# An antibody Fv against a bacterial ferredoxin

The starting design is an antibody Fv set against two loops of a bacterial ferredoxin and the helices beside them.

Target: MNNQKPSEPDVELADCIECGVCADLCPDVFEMTDAGYVRVIPQPVYPKDCVDEAIKHCPADCIRWNPQAPAGDES

Starting design: VH: QVQLQQSGAELVRAGSSVKMSCKASGYTFTDYIMNWVKQRPGQGLEWIGYILPYIGTASYNEKFKGKTTLTVDRSSSTAYMQLRSLTSEDAAVYFCARLSSRRDPGGKIGFDSWGQGTTLTVSS VL: DIQMTQTTSSLSASLGDRVTISCRASQDISNKLNWYQQKPDGTVKLLIYYTNKLQSGVPSRFSGSGSGTDYSLTISNLEHEDIATYFCQQLSKLPWTFGGGTKLEIK

Computed backbone of the complex, before any changes:
Amino acid sequence: MNNQKPSEPDVELADCIECGVCADLCPDVFEMTDAGYVRVIPQPVYPKDCVDEAIKHCPADCIRWNPQAPAGDES
Amino acid sequence: QVQLQQSGAELVRAGSSVKMSCKASGYTFTDYIMNWVKQRPGQGLEWIGYILPYIGTASYNEKFKGKTTLTVDRSSSTAYMQLRSLTSEDAAVYFCARLSSRRDPGGKIGFDSWGQGTTLTVSS
Amino acid sequence: DIQMTQTTSSLSASLGDRVTISCRASQDISNKLNWYQQKPDGTVKLLIYYTNKLQSGVPSRFSGSGSGTDYSLTISNLEHEDIATYFCQQLSKLPWTFGGGTKLEIK
Repeated sequence: MNNQKPSEPDVELADCIECGVCADLCPDVFEMTDAGYVRVIPQPVYPKDCVDEAIKHCPADCIRWNPQAPAGDES
Repeated sequence: QVQLQQSGAELVRAGSSVKMSCKASGYTFTDYIMNWVKQRPGQGLEWIGYILPYIGTASYNEKFKGKTTLTVDRSSSTAYMQLRSLTSEDAAVYFCARLSSRRDPGGKIGFDSWGQGTTLTVSS
Repeated sequence: DIQMTQTTSSLSASLGDRVTISCRASQDISNKLNWYQQKPDGTVKLLIYYTNKLQSGVPSRFSGSGSGTDYSLTISNLEHEDIATYFCQQLSKLPWTFGGGTKLEIK
């Protein structure tokens, strides 16, 4: 069993085309702000399956897992 | 080879609805968003919206939200656009166009494949 | 909405000429600017993406430049096949908007 704390998703906003696909696929994690850019909603644990789908379908390829986000370390 | 084959020209009475199709081949249909674009005679191009075939969700240009409905049939790799309450302002050529992905070779991001267009004529 | 303006709607040039088509955005689009060619028969293809990158199969006599709000398409050594209408498009913010088009004719 892998007990390692899951990473936090990260969005490279400079590359984003503001399409909203990630928010459609993973709305608990990604939202489109009123300004139009995408925001990662803070979660205690990030759902791997829907984040992976958002990464796969991002046309700008601007979403990745951040390898240094241990659980319980952040507010 | 990526191909988008659109349904044929339509002549439809004002006030009614029309549904046109865009059949995709040569790629994995559910991996790419499909866009729709309007071109009135002698005029520029307007982005109508897109649909994400993977889950069937659509995003619309606000100008077209009450006018259009985008759907897909994943089993036939076909995207559909329905226009309702037709007026003379809806007479145009309508294109489907695939948005590429930067994950593809070359890293391109653009409408890299277009259908041939469907001409809509609206009669009084 | 981001407005895309192509102030030249029609342009005449001779074979072998160099022509430049301008496109201006109403706000900074961070080089997220594409160019499309529409042939007289109505077919549309992607020419250039991200300001200056050529789509596969596009001749090198096509080039793009610009930044911020000001962009251009240059066609060197103009050929008969270049008779078309050229559109810019921004992919910075929904709705993704197009310029009004520049129709190129050979005199």

Numbering is sequential along each chain. Binder residues carry VH or VL, and unprefixed residues are the target's. CDR-H2 covers Val21, Asp24 and Leu25, CDR-H3 lies over Pro59 and reaches Asp15 and Asp61, and VL holds the stretch from Ala14 to Cys19.

Nothing here is measured in a lab: every structure and every outcome is a computed prediction. Each trial mutates the best design so far, called the reference, and only improvements are carried forward.

## CDR-H2 and CDR-H3

Trial 1 is VH Ser100Tyr, at a serine that just grazes Pro59. Predicted binding drops. The tyrosine finds no lasting contact, so it seems to add bulk for no return.

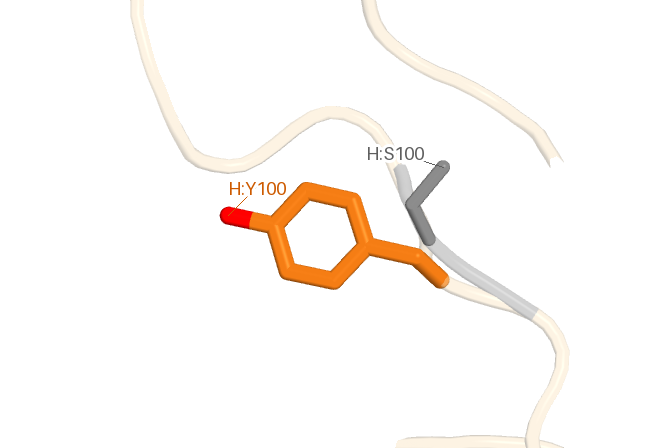
VH Ser100Tyr, with no target residue near enough to draw; in close-ups the old side chain is gray, the new one orange and target residues blue. Only one of the repeated predictions is pictured each time, with dashes for its possible hydrogen bonds; the text counts only contacts that most of the models share.

Trial 2 pairs VH Leu52Val, at a leucine lying against Val21 and Leu25, with VH Ser101Phe, at a serine brushing Cys58 and Pro59. The pair renders the binder less potent in the model. The phenylalanine settles against His57, Cys58 and Pro59, but the valine and VH Tyr54 both lose Leu25, and VH Thr57 loses its hydrogen bond to Asp24. The loosened CDR-H2 may outweigh the gain.

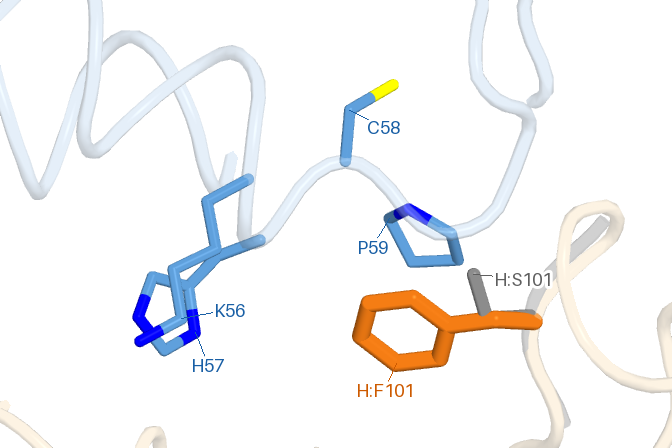
VH Ser101Phe beside Lys56, His57, Cys58 and Pro59.

Trial 3 combines VH Tyr54Pro, Leu99Phe and Ile109Phe. The tyrosine touches Leu25 and His57 and hydrogen-bonds to Glu53; both aliphatic residues meet Pro59, and the isoleucine also Ile17. The variant is predicted to bind far less favorably, with no reliable placement. Losing the tyrosine or crowding Pro59 could each be responsible.

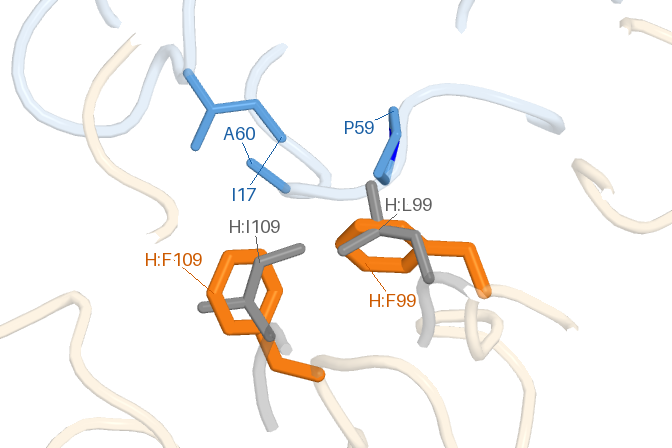
VH Ile109Phe and Leu99Phe near Ile17, Pro59 and Ala60.

## Around Ile17 and Cys19

Trial 4 makes VL Leu94Met and Trp96Met. Both original residues touch Cys19, and the tryptophan also covers Ile17 and hydrogen-bonds to its backbone. The variant is a worse predicted binder. VL Met94 keeps Cys19, but VL Met96 hardly reaches Ile17, suggesting that the indole's broad face and NH are missed.

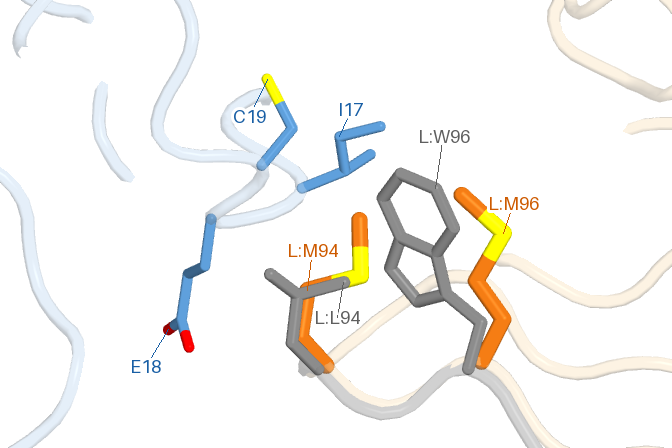
VL Leu94Met and Trp96Met beside Ile17, Glu18 and Cys19.

Trial 5 is VH Ile109Arg, at the residue bridging Ile17 and Pro59. Relative to the reference, it makes a far poorer binder in the model, and the complex cannot be placed with confidence. Acidic as the target is, this spot is nonpolar and probably cannot bury a charge.

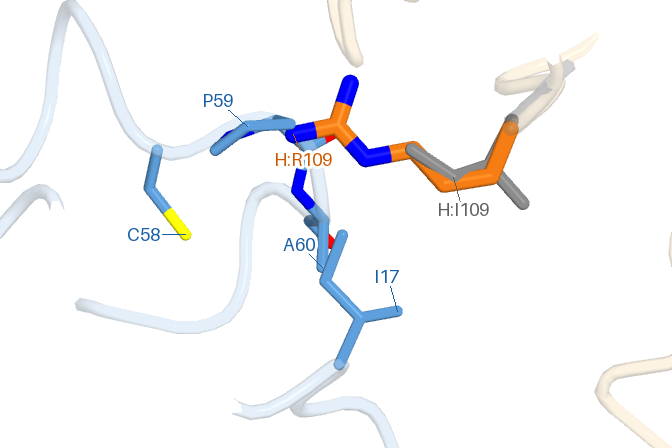
VH Ile109Arg laid onto the earlier design's pose, near Ile17, Cys58, Pro59 and Ala60.

Trial 6 joins VH Tyr50Asp to VH Ser101Phe, at the edge of Cys58 and Pro59. The tyrosine rests on Cys19 and Val21 and hydrogen-bonds to the Cys19 backbone. Predicted binding falls sharply, leaving no trustworthy pose. Since the phenylalanine still allowed docking in trial 2, I suspect the carboxylate facing a hydrophobic patch.

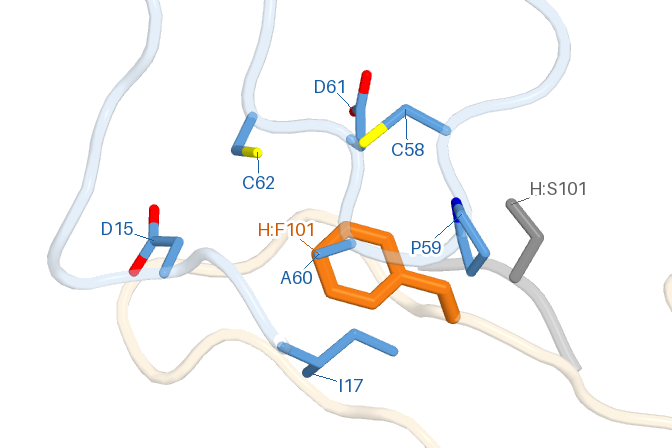
VH Ser101Phe laid onto the earlier design's pose, near Asp15, Ile17 and Cys58 through Cys62.

Trial 7, VH Tyr50Phe, removes only the hydroxyl that bonds to Cys19. This renders the binder more potent in the model and becomes the reference. The ring keeps Cys19 and Val21, and VH Ile33 now meets Val21 and Pro59. Perhaps the hydrogen bond never repaid the cost of burying the hydroxyl.

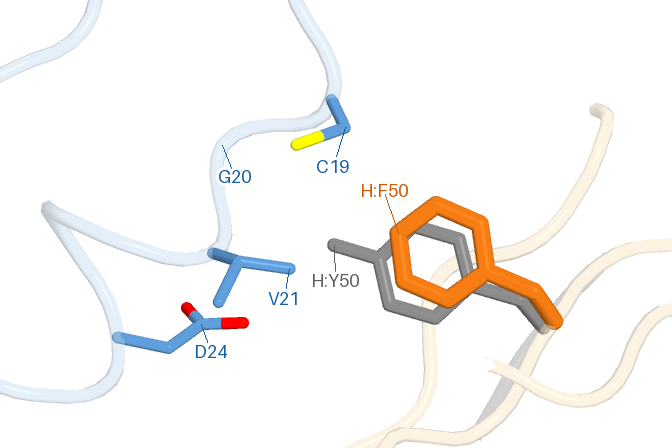
VH Tyr50Phe beside Cys19, Gly20, Val21 and Asp24.

Trial 8 combines VH Asp31Asn, at an aspartate that skims Lys56 and His57, with VL Lys93Gly, at a lysine that hydrogen-bonds to the Ala35 backbone. The variant is predicted to bind more favorably, and both mutations are kept. The asparagine stays peripheral, the glycine gives up Ala35 and grazes Ile17 and Glu18, and VL Leu91 comes onto Ile17. Either a better-seated CDR-L3 or the loss of VH Asp31's charge near an acidic target could explain it.

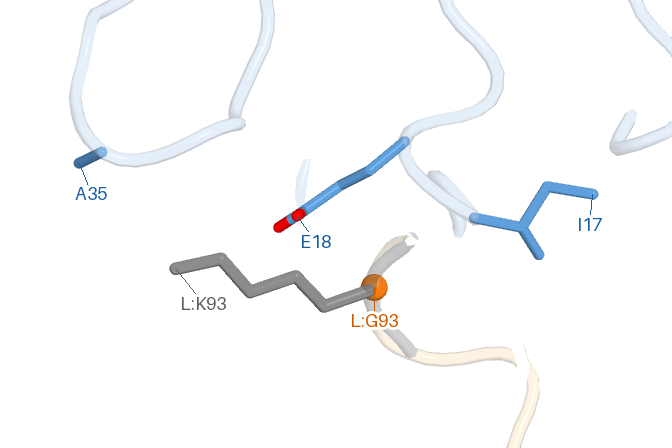
VL Lys93Gly with Ile17, Glu18 and Ala35.

Trial 9 is VL Lys32Trp. The lysine lies along Asp15 and hydrogen-bonds to the backbone of Ala14 and Cys16. The variant is a much worse predicted binder. Tryptophan touches Asp15 and Ile17, but those hydrogen bonds vanish and VL Leu91 leaves Ile17. An ammonium group probably suits these carbonyls better than a ring does.

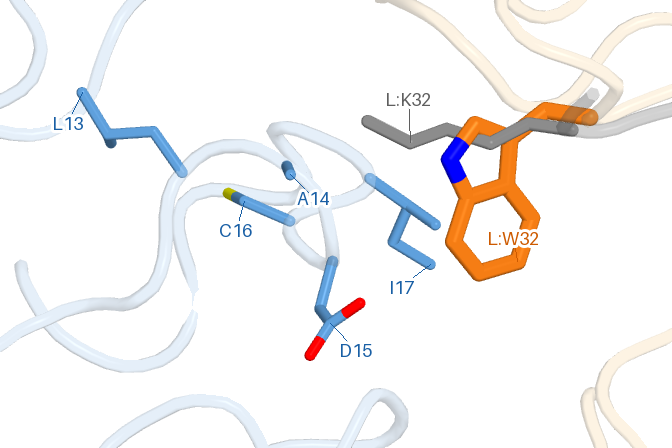
VL Lys32Trp beside Leu13 through Ile17.

## The patch around Val21 and Pro59

Trial 10 makes VH Phe50His, over Cys19 and Val21, and VH Leu99Tyr, on Pro59. Relative to the reference, the pair gives a far poorer modelled binder with no dependable pose. Both put polar groups on nonpolar surface, though their effects cannot be separated.

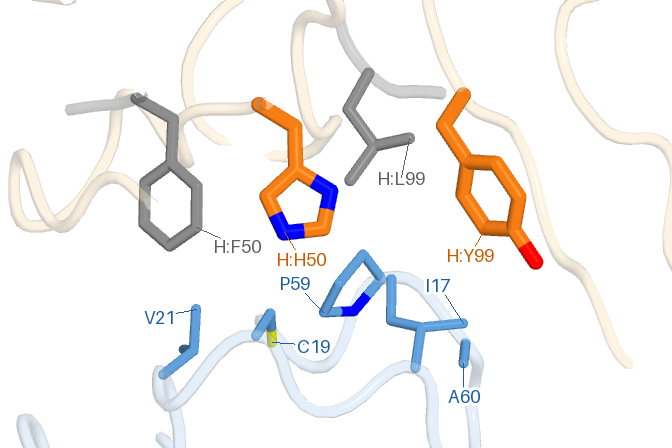
VH Leu99Tyr and Phe50His near Ile17, Cys19, Val21, Pro59 and Ala60.

Trial 11 brings together VH Ile33Pro (on Val21 and Pro59), VH Ile55Tyr (on Asp24 and Leu25) and VL Tyr50Thr (without a stable contact). Predicted binding drops steeply. The proline loses Val21, and the new tyrosine leaves Asp24 and bonds to Glu53, while VH Tyr54 loses Glu53 and Leu25. The neighboring tyrosines may compete, and new backbone hydrogen bonds from CDR-H3 do not compensate.

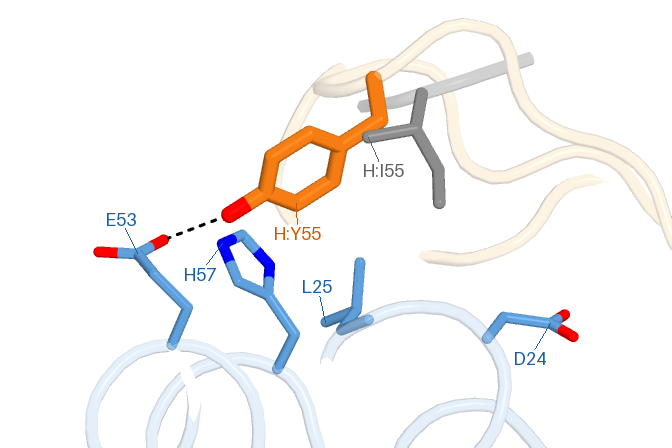
VH Ile55Tyr among Asp24, Leu25, Glu53 and His57.

## The charged rim

Trial 12 is VH Arg103Thr, at an arginine that lies along Lys56 and forms a salt bridge with Asp61. It renders the binder far less potent in the model. Threonine still touches Asp61 but loses Lys56 and the salt bridge, so reach and charge both seem to matter.

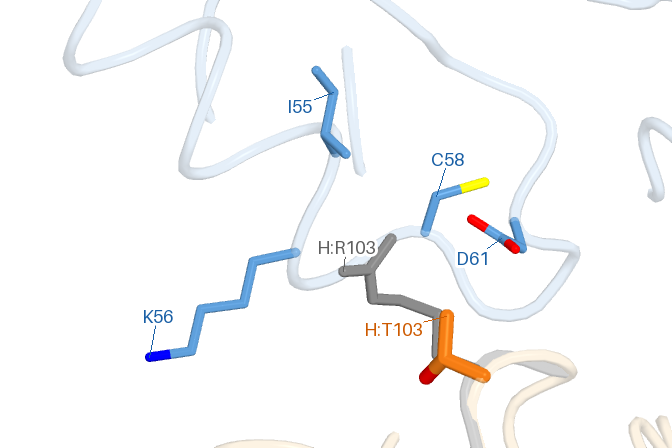
VH Arg103Thr near Ile55, Lys56, Cys58 and Asp61.

Trial 13 is VL Leu94Tyr, at a leucine now touching Glu18 and Cys19. The modelled variant binds far less favorably. The tyrosine keeps only Cys19, while VH gains contacts with Asp24 and Ile55. These small shifts do not explain so large a loss.

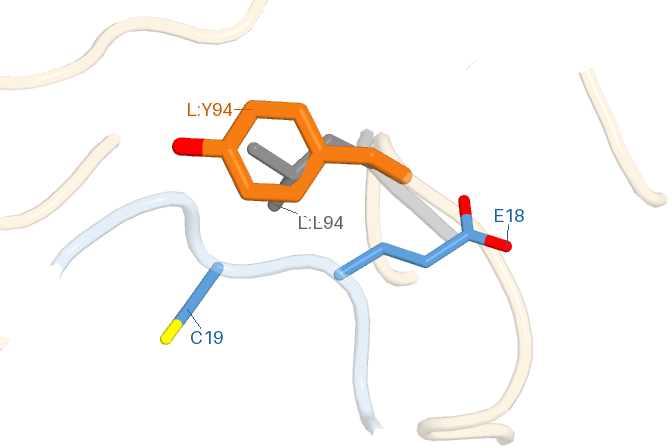
VL Leu94Tyr beside Glu18 and Cys19.

Trial 14 pairs VH Thr30His, at the fringe of His57, with VH Arg102Phe. The arginine forms a salt bridge with Asp15, touches Ala60 and shares a main-chain hydrogen bond with Pro59. The variant is a much worse predicted binder. The histidine stays marginal. The phenylalanine keeps the main-chain bond but trades Asp15 and Ala60 for Asp61, perhaps displacing VH Arg103, whose packing there is lost. VH Ile33 also leaves Pro59.

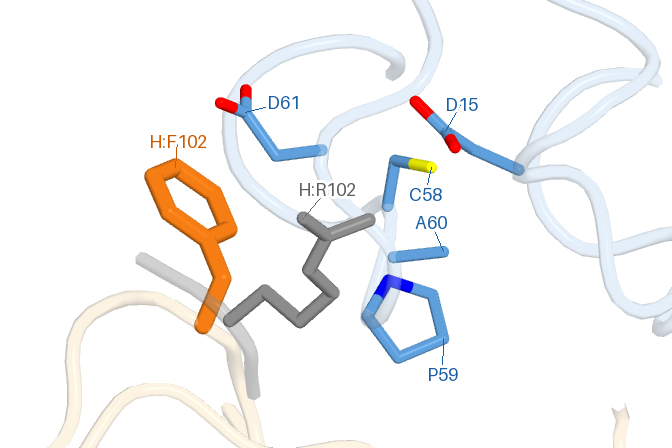
VH Arg102Phe with Asp15 and Cys58 through Asp61.

Trial 15 combines VH Ile33Leu, on Val21 and Pro59, VH Arg102Met, at the same arginine, and VH Gly107Lys, at a glycine with no steady contact. Together they make a better modelled binder, the new reference. The leucine keeps both partners, and methionine keeps Ala60 and the Pro59 bond, so the Asp15 salt bridge is dispensable in this combination. The lysine finds no partner but preserves the net charge. No single mutation can be credited.

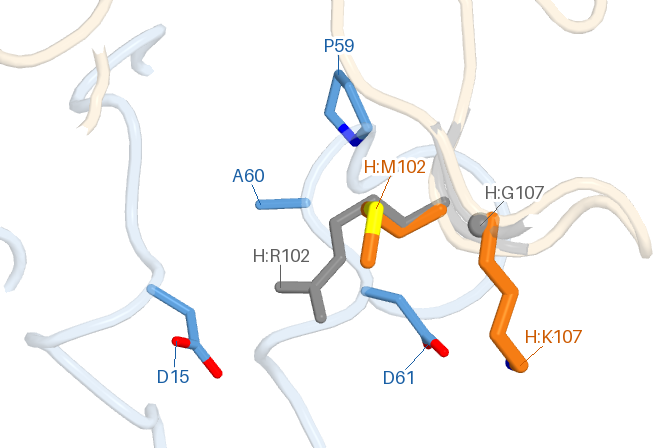
VH Arg102Met and Gly107Lys near Asp15, Pro59, Ala60 and Asp61.

## Where VH and VL meet over Ile17

Trial 16 is VH Ile109Phe alone, between Ile17 and Pro59. Predicted binding falls sharply. The ring keeps Ile17 but exchanges Pro59 for Ala60, and VL Leu91 loses Ile17. The site appears to select for shape as well as hydrophobicity.

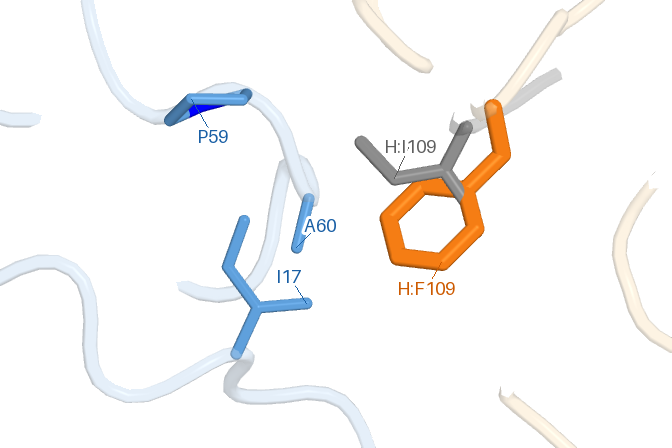
VH Ile109Phe beside Ile17, Pro59 and Ala60.

Trial 17 makes VH Phe50Tyr, over Cys19 and Val21, and VL Leu91Lys, on Ile17. The pair renders the binder far less potent in the model. The Cys19 hydrogen bond returns, the lysine scarcely meets Ile17, and VH Ile55 loses Asp24. Trial 7 already disfavors the tyrosine, and a charge beside Ile17 probably adds to the cost.

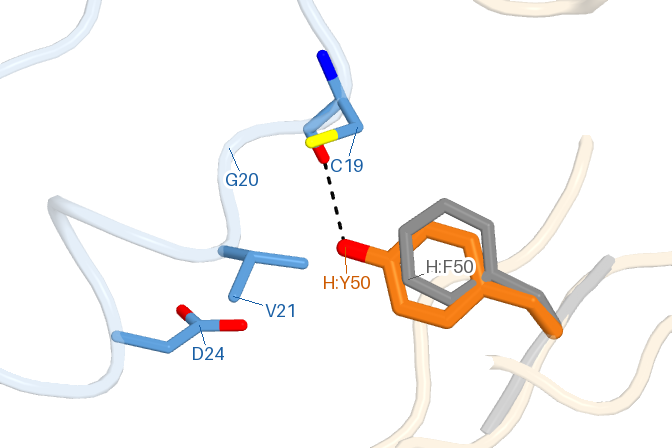
VH Phe50Tyr beside Cys19, Gly20, Val21 and Asp24.

Trial 18 combines VH Leu99Glu (on Pro59), VL Asn52Asp (without a lasting contact) and VL Ser92Leu (brushing Cys16 through Glu18). The variant is computed to bind far less favorably, and its placement is uncertain. Two added carboxylates plausibly repel this acidic target, though the leucine may contribute.

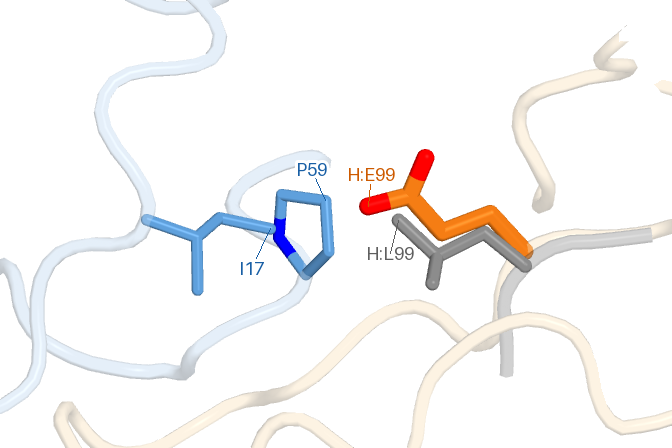
VH Leu99Glu laid onto the earlier design's pose, near Ile17 and Pro59.

## What the target wants

The best design comes from trial 15 and carries VH Asp31Asn, Ile33Leu, Tyr50Phe, Arg102Met and Gly107Lys with VL Lys93Gly. It is predicted to bind far better than the start, through a confidently modelled interface.

Final design: VH: QVQLQQSGAELVRAGSSVKMSCKASGYTFTNYLMNWVKQRPGQGLEWIGFILPYIGTASYNEKFKGKTTLTVDRSSSTAYMQLRSLTSEDAAVYFCARLSSMRDPGKKIGFDSWGQGTTLTVSS VL: DIQMTQTTSSLSASLGDRVTISCRASQDISNKLNWYQQKPDGTVKLLIYYTNKLQSGVPSRFSGSGSGTDYSLTISNLEHEDIATYFCQQLSGLPWTFGGGTKLEIK

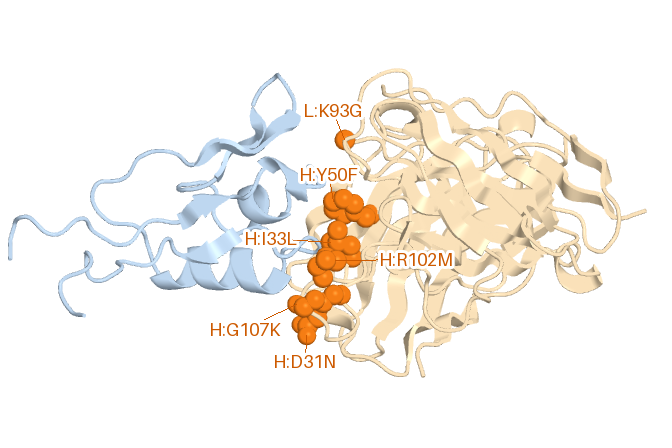
The final complex, target pale blue and binder pale orange, with side chains that differ from the start as orange spheres.

The predictions favor a close-fitting nonpolar center: VH Phe50 over Cys19 and Val21, aliphatic VH Leu33, Leu99 and Ile109 around Pro59, VH Leu52 and Ile55 on Leu25, and VL Leu91, Leu94 and Trp96 along Ile17 and Cys19. Several of these were varied only in combination, so their individual preferences are less certain.

Around that center they favor well-placed hydrogen-bond donors: VL Lys32 and Trp96 to the backbone from Ala14 to Ile17, VH Tyr54 to Glu53, and VH Arg103 beside Asp61, an arginine that in the final model bonds to the Lys56 and Cys58 backbone. VH Met102 holds Pro59 through its main chain and touches Ala60 without needing a charge.

They disfavor charged or polar groups in the center, aromatic rings at VH 109, VL 32 or VL 94, shortening VH Arg103 and, more tentatively, adding acidic residues.